# Reshaping a Minibinder for a Streptomyces MftR Domain

Our starting design is a 64-residue minibinder whose two helices and long trailing loop lie against an MftR C-terminal domain-containing protein from Streptomyces.

Target sequence: MPGWCPCGAWAAPGWADWTALRRSLDVVIGSYHQDPAEALATTRLIMSTPALCSRQREKQHSWRPLLVRALADRADPPRAGTVALSVKAAAALECLNIALDHWLVSEGESDLVGLLDEAFAALTLP

Starting binder: GPPLSPEERKARFERIRAGVREWRAKNPGKKSPFIAYLKTAPAGPPSPNEPPPRFPDDPDVEAA

Predicted structure:
Amino acid sequence: MPGWCPCGAWAAPGWADWTALRRSLDVVIGSYHQDPAEALATTRLIMSTPALCSRQREKQHSWRPLLVRALADRADPPRAGTVALSVKAAAALECLNIALDHWLVSEGESDLVGLLDEAFAALTLP
Amino acid sequence: GPPLSPEERKARFERIRAGVREWRAKNPGKKSPFIAYLKTAPAGPPSPNEPPPRFPDDPDVEAA
């Protein structure tokens, strides 16, 4: 069965950057788990308000070089920034955005952790 | 490993939020704690007994 993280795949060396990105996003979604109603109201406002949505996208774009540097620095000595690291950073943020879109459609009833896992798993589907 | 129970997941997220509060107190004016965590994030699946998130305290990472 293909998937982002079949049983045991999270520890495989080829997936370390992806699993670190997935784990870092638990920091983002932890507050959604604590107070889902407040998080839902805030997220719905941002997504339904073009100026706020645009600012959120600009903010995510500004995060990409910082994410690339953090990924590169996971190695000792640090790696150079690469196209591949940029793609991984951008894809992780888009997985978060798409998981939140589906979570909003469900009016917060779907499991956001599960949606984010599904989004990451899709990166490995044929 | 097996998925975390709802109680284990809630406890894990509470530990993460506590780590974020501590990091924010030490790093006023900085944003995006998830980026700071990314440098040290473990590469394995979450577990009920995993330690709280370790945020970097290396001056080079804090300057970035």

The binder's first helix runs along the target's D26 to Q34 stretch and reaches D111 and V113. Its second helix sets F34, I35 and L38 into a largely hydrophobic surface that includes the target's L21, V28, W63 and L67. The loop then passes the target's R23 and W10.

All structures and binding changes here are computational predictions, and none has been checked by measurement. Every mutation is in the binder, and each mutant is compared with the baseline, the best design so far.

## 1. F13H

Problem: What happens when F13H puts a smaller, more polar ring in the first helix?

Solution: The mutation is predicted to diminish binding. F13 rests against the target's D26, I29, G30, H33 and V113, while histidine lets go of I29 and G30. Some distant contacts also disappear. The larger, nonpolar ring probably covers this patch better.

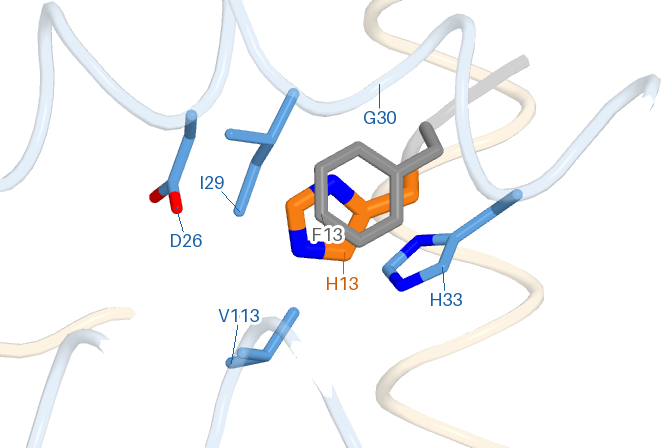
F13H beside target D26, I29, G30, H33 and V113, with the old side chain gray, the new one orange and target residues blue. The close-ups each come from a single predicted structure, whose polar contacts are dashed; the discussion ignores those that don't recur across predictions.

## 2. R9M

Problem: How does R9M, which removes a charge early in the first helix, fare?

Solution: Predicted binding is essentially unchanged. R9 forms a salt bridge with the target's D111 and leans on V113, whereas methionine only grazes V113. The bridge may add little because water competes for both charges. The baseline keeps R9.

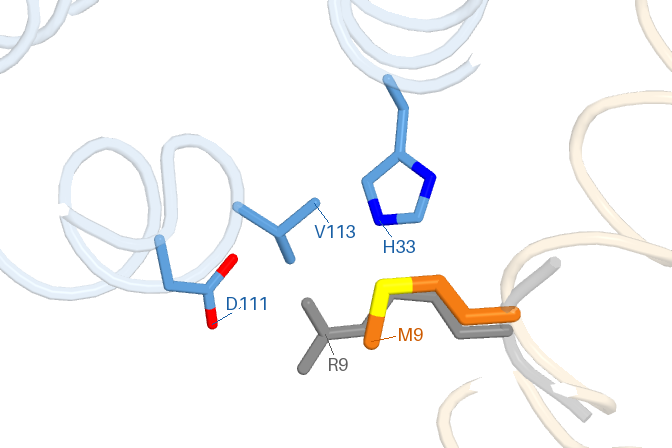
R9M with target H33, D111 and V113.

## 3. K10Y

Problem: What does K10Y do by adding an aromatic ring to the first helix?

Solution: The mutant performs much like the baseline in silico. K10 has no lasting target contact, and tyrosine merely brushes the target's H33. The binder's K39 gains a contact with A70 and a salt bridge with D73, without evident benefit. K10 stays.

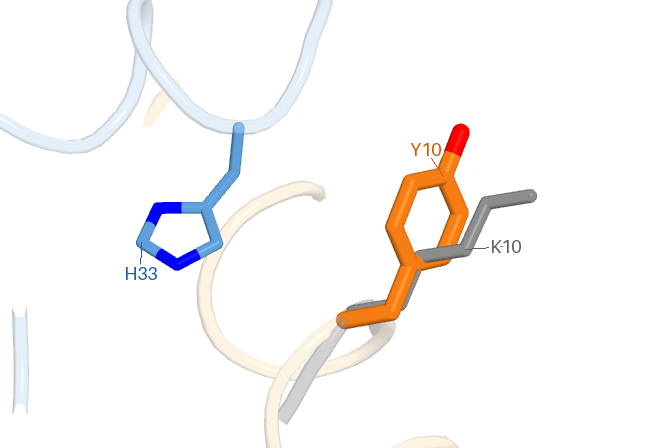
K10Y with target H33.

## 4. F34L

Problem: What follows when F34L shrinks a hydrophobic side chain in the second helix?

Solution: Predicted binding holds about level. F34 touches the target's S24, L25, V27, V28, W63, L67 and L93. Leucine gives up V27, W63 and L93, while the binder's P53 picks up V27. An aliphatic side chain seems to fill enough of the pocket, but with no gain, F34 remains.

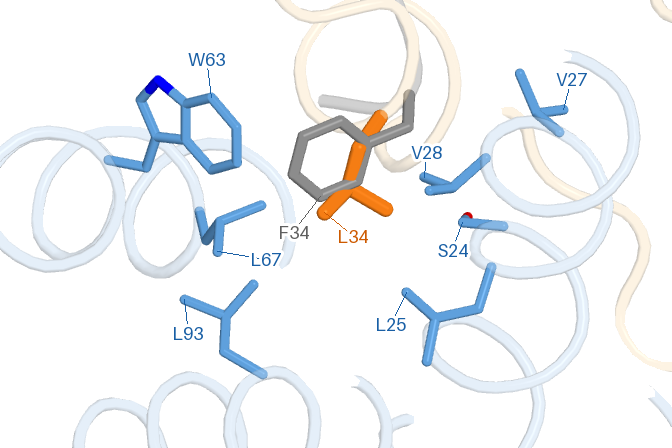
F34L among target S24, L25, V27, V28, W63, L67 and L93.

## 5. E50W

Problem: How does the trailing loop respond to E50W, an acid replaced by a bulky ring?

Solution: The mutant underperforms in silico. E50 forms a salt bridge with the target's R23, and tryptophan can only lie against that arginine. The binder's F34 also loses L93. Unlike the bridge at R9, this charge pair appears to earn its place.

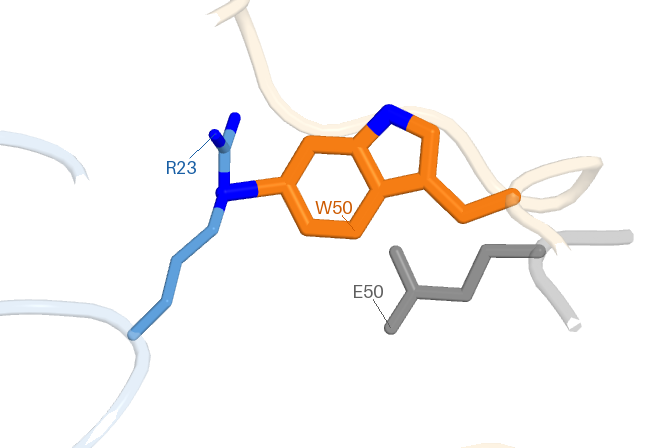
E50W with target R23.

## 6. V20H

Problem: What is the effect of V20H, which places a polar ring in the first helix?

Solution: The mutant is predicted to bind far more weakly. V20 only skims the target's V27, and histidine makes no stable contact, which hardly explains so large a drop. The binder's F34 loses the target's S24 and L93, so the larger residue may disturb how the binder's helices sit together.

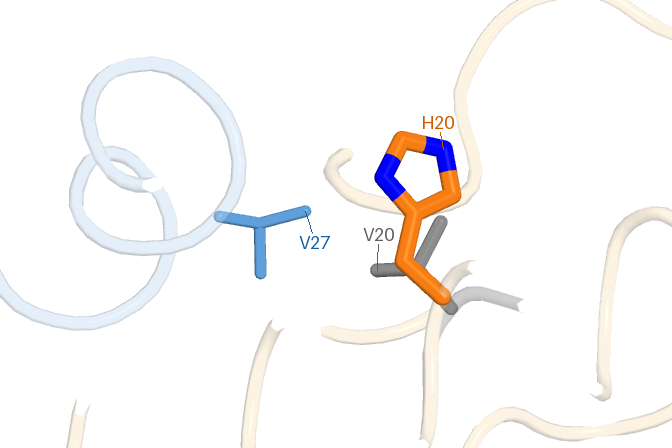
V20H with target V27.

## 7. F13L/K39D

Problem: What comes of F13L/K39D, which removes a ring from the first helix and reverses a charge in the second?

Solution: Predicted binding is sharply reduced, and the binder shifts position. Of F13's target partners, leucine keeps only H33. K39 lies against the target's D73 and hydrogen bonds through its backbone to R74, but aspartate only grazes this area. Lost packing and repulsion from D73 could both contribute.

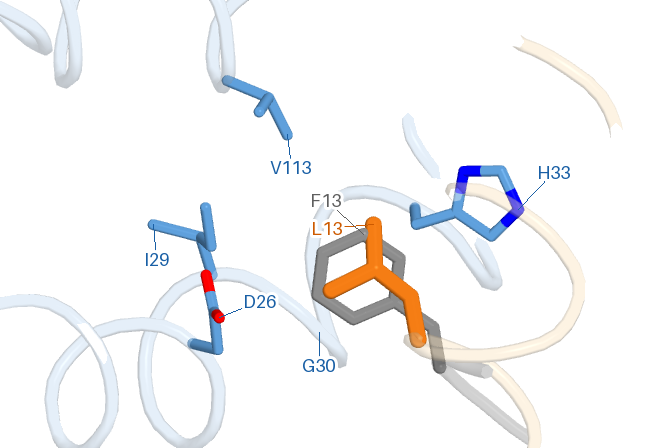
F13L with target D26, I29, G30, H33 and V113.

## 8. F34Y/E50I

Problem: How does F34Y/E50I fare, adding a hydroxyl in the second helix and removing a loop charge?

Solution: The pair is predicted to impair binding severely. No reliable placement emerges, so the new contacts are unknown. Tyrosine would bring a polar group into F34's greasy pocket, and isoleucine cannot keep E50's salt bridge with the target's R23. Either could be responsible.

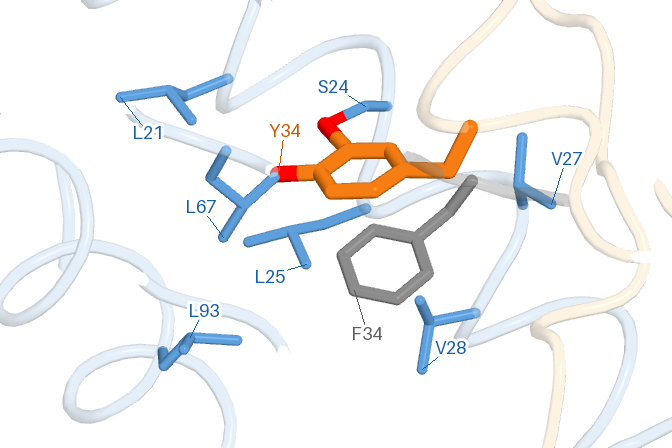
F34Y with target L21, S24, L25, V27, V28, L67 and L93.

## 9. F34L/G44P

Problem: What happens when F34L/G44P combines the earlier leucine with a proline in the loop?

Solution: The mutant underperforms badly in silico, and its position on the target is uncertain. F34L alone is neutral, so suspicion falls on G44P or the combination. G44 makes a backbone hydrogen bond to the target's R23, and proline's rigid ring may prevent the loop shape this requires.

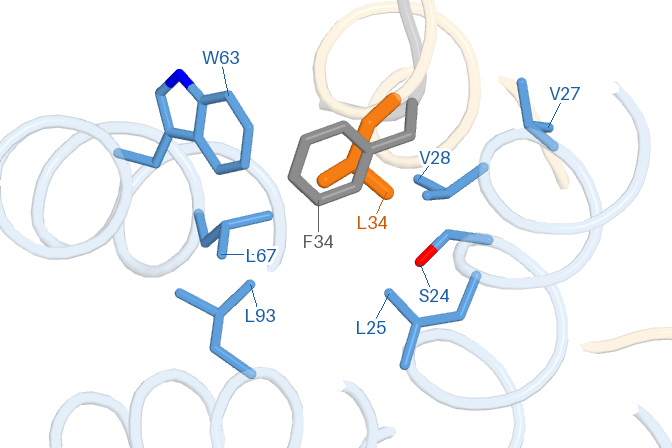
F34L with target S24, L25, V27, V28, W63, L67 and L93.

## 10. F13T

Problem: What does F13T do with a small, branched side chain in the first helix?

Solution: Predicted binding is reduced. Threonine reaches the target's H33 but loses D26, I29, G30 and V113. Histidine, leucine and threonine all cover less of this surface than phenylalanine, suggesting that it rewards a broad, nonpolar ring.

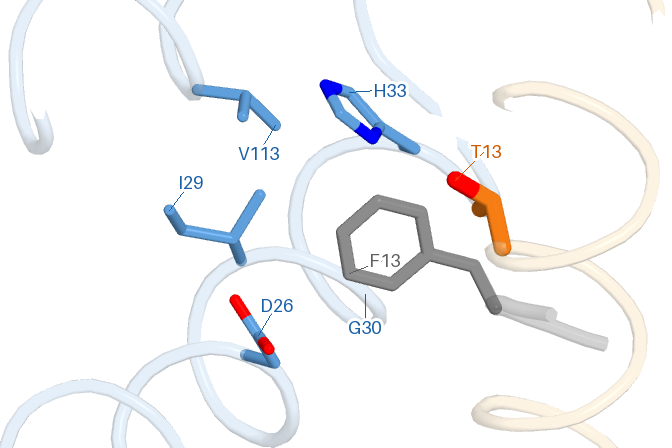
F13T with target D26, I29, G30, H33 and V113.

## 11. P45N

Problem: How does P45N, which makes a loop position polar and more flexible, affect binding?

Solution: There is little predicted difference. P45 rests on the target's W10, while asparagine has only glancing contact with W10 and R23. This peripheral packing seems to matter little, and the baseline retains proline.

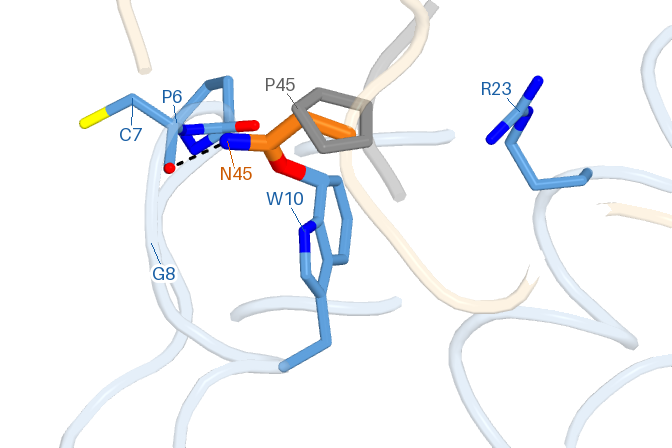
P45N with target P6, C7, G8, W10 and R23.

## 12. A41Q

Problem: What follows when A41Q lengthens a side chain just past the second helix?

Solution: The mutation is predicted to impair binding. Glutamine keeps alanine's contact with the target's A20 and backbone hydrogen bond to R74, and adds packing and a hydrogen bond with R23. However, the binder's P42 loses R23, A43 loses T19 and F34 loses L93. The new bond may come at the expense of the surrounding fit.

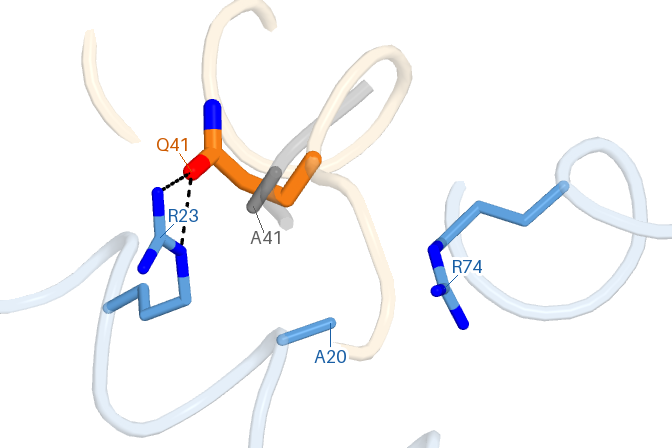
A41Q with target A20, R23 and R74.

## 13. I35V/Y37A

Problem: What is the result of I35V/Y37A, which trims two side chains in the second helix?

Solution: Predicted binding falls steeply, and the binder moves on the target. Valine keeps the target's L66 and L67 but loses W63, while alanine keeps S24 and V27 but loses R23. The first helix also sheds contacts with G30 and V27. The lost bulk probably helps seat the binder, though the mutations' shares cannot be separated.

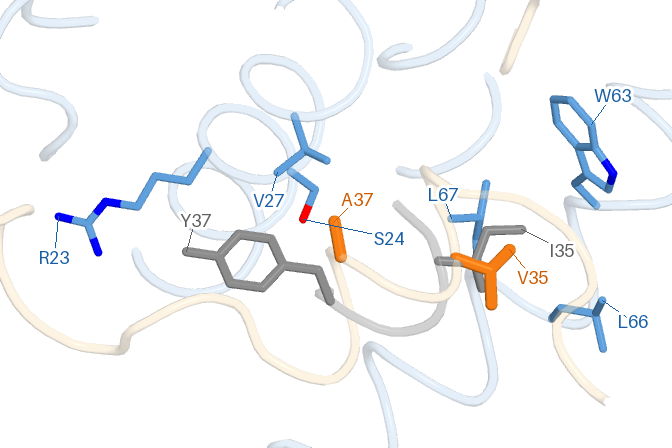
I35V/Y37A with target R23, S24, V27, W63, L66 and L67.

## 14. V20L/K39D

Problem: How does V20L/K39D fare, enlarging a first-helix residue and reversing a second-helix charge?

Solution: The mutant is predicted to bind much more weakly, with no dependable binding arrangement. Leucine may crowd the space where V20 skims the target's V27, as histidine might have, and aspartate would put an acid beside the target's D73. Neither mutation is tested alone, so both explanations are tentative.

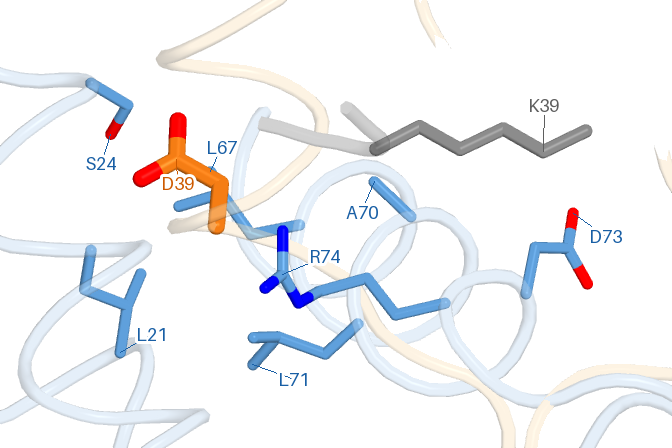
K39D, with the mutant laid onto the baseline's pose, beside target L21, S24, L67, A70, L71, D73 and R74.

## 15. S32A/G44A

Problem: What happens when S32A/G44A places alanines in the loops on either side of the second helix?

Solution: The pair is predicted to boost binding and becomes the baseline. S32's hydrogen bond to the target's W63 gives way to nonpolar contact, while A44 preserves the backbone hydrogen bond to R23. The binder's P3 now meets the target's P6, and P45 meets C7 and A9, although A43 loses its bond to T19.

A methyl group may suit W63's ring, and alanine may steady the loop without proline's strict geometry. Neither mutation can claim the gain alone.

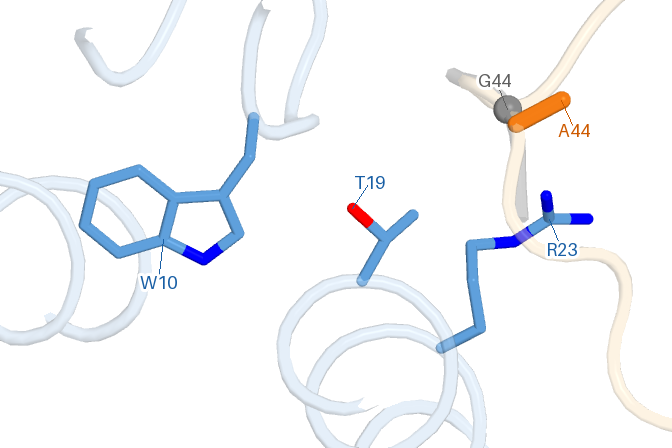
G44A with target W10, T19 and R23.

## 16. R12Y

Problem: What does R12Y do by exchanging a first-helix charge for a polar aromatic?

Solution: This mutant outperforms the alanine-bearing baseline in silico and replaces it. R12 forms a salt bridge with the target's D26 but sits close to the similarly charged R23. Tyrosine hydrogen bonds to both and lies against D26, probably relieving repulsion while still engaging the acid. The binder's P45 returns to W10, and the new contacts with the target's P6, C7 and A9 fade.

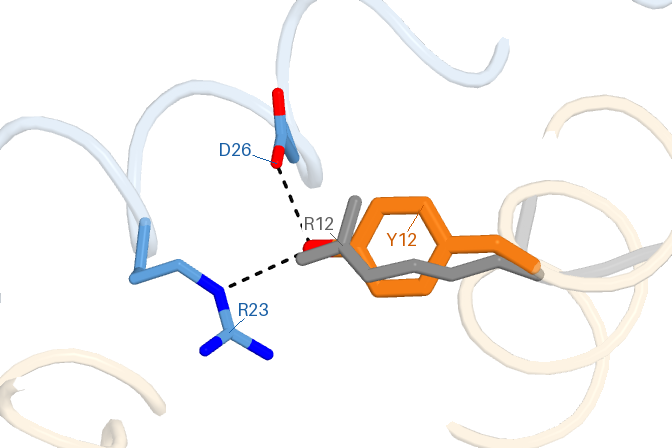
R12Y with target R23 and D26.

## 17. G1V

Problem: How does G1V, which adds a side chain at the binder's N-terminus, affect binding?

Solution: Predicted binding stays about the same. G1 shares a backbone hydrogen bond with the target's M1, and valine makes no persistent contact. A bond between two chain ends is probably too fleeting to add much. G1 stays.

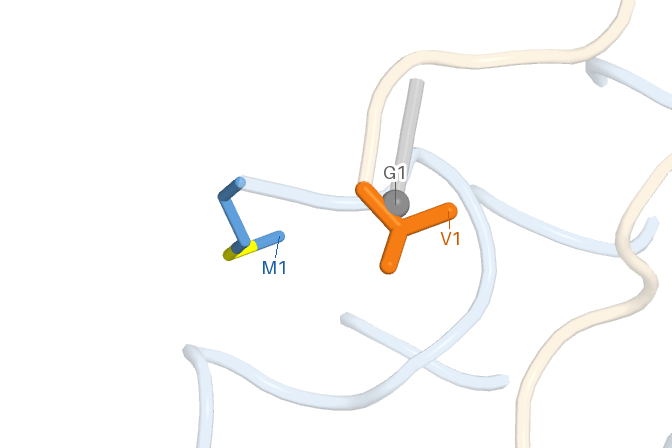
G1V with target M1.

## What this target wants

The best design overall is R12Y/S32A/G44A. It is predicted to bind much more tightly than the starting design, with a confidently modelled interface.

Final binder: GPPLSPEERKAYFERIRAGVREWRAKNPGKKAPFIAYLKTAPAAPPSPNEPPPRFPDDPDVEAA

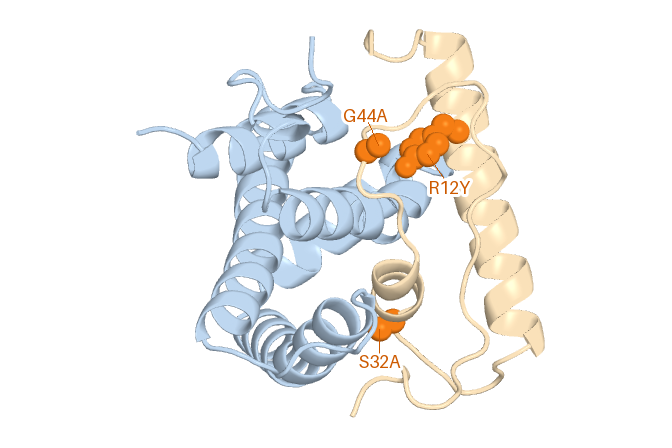
The final complex, with the target pale blue, the binder pale orange and side chains that differ from the start as orange spheres.

The predictions favor a hydrophobic core on the binder's second helix. Position 34 takes phenylalanine or leucine, and I35 and Y37 are best left large. L38, never mutated, spans the target's A20, L21, L67 and L71. On the first helix, the models prefer phenylalanine at 13, a compact valine at 20, and tyrosine at 12, where it can engage the target's R23 and D26 without adding positive charge.

In the loops, the predictions favor alanines at 32 and 44 as a pair, a small residue at 41, and an acid at 50 facing the target's R23. Binder positions 1, 9, 10 and 45 tolerate the substitutions tried.

They argue against smaller side chains at 13, added bulk at 20 or 41, and losing the charge at 50. Aspartate at 39, tyrosine at 34 and proline at 44 also look risky, though each appears only alongside another mutation.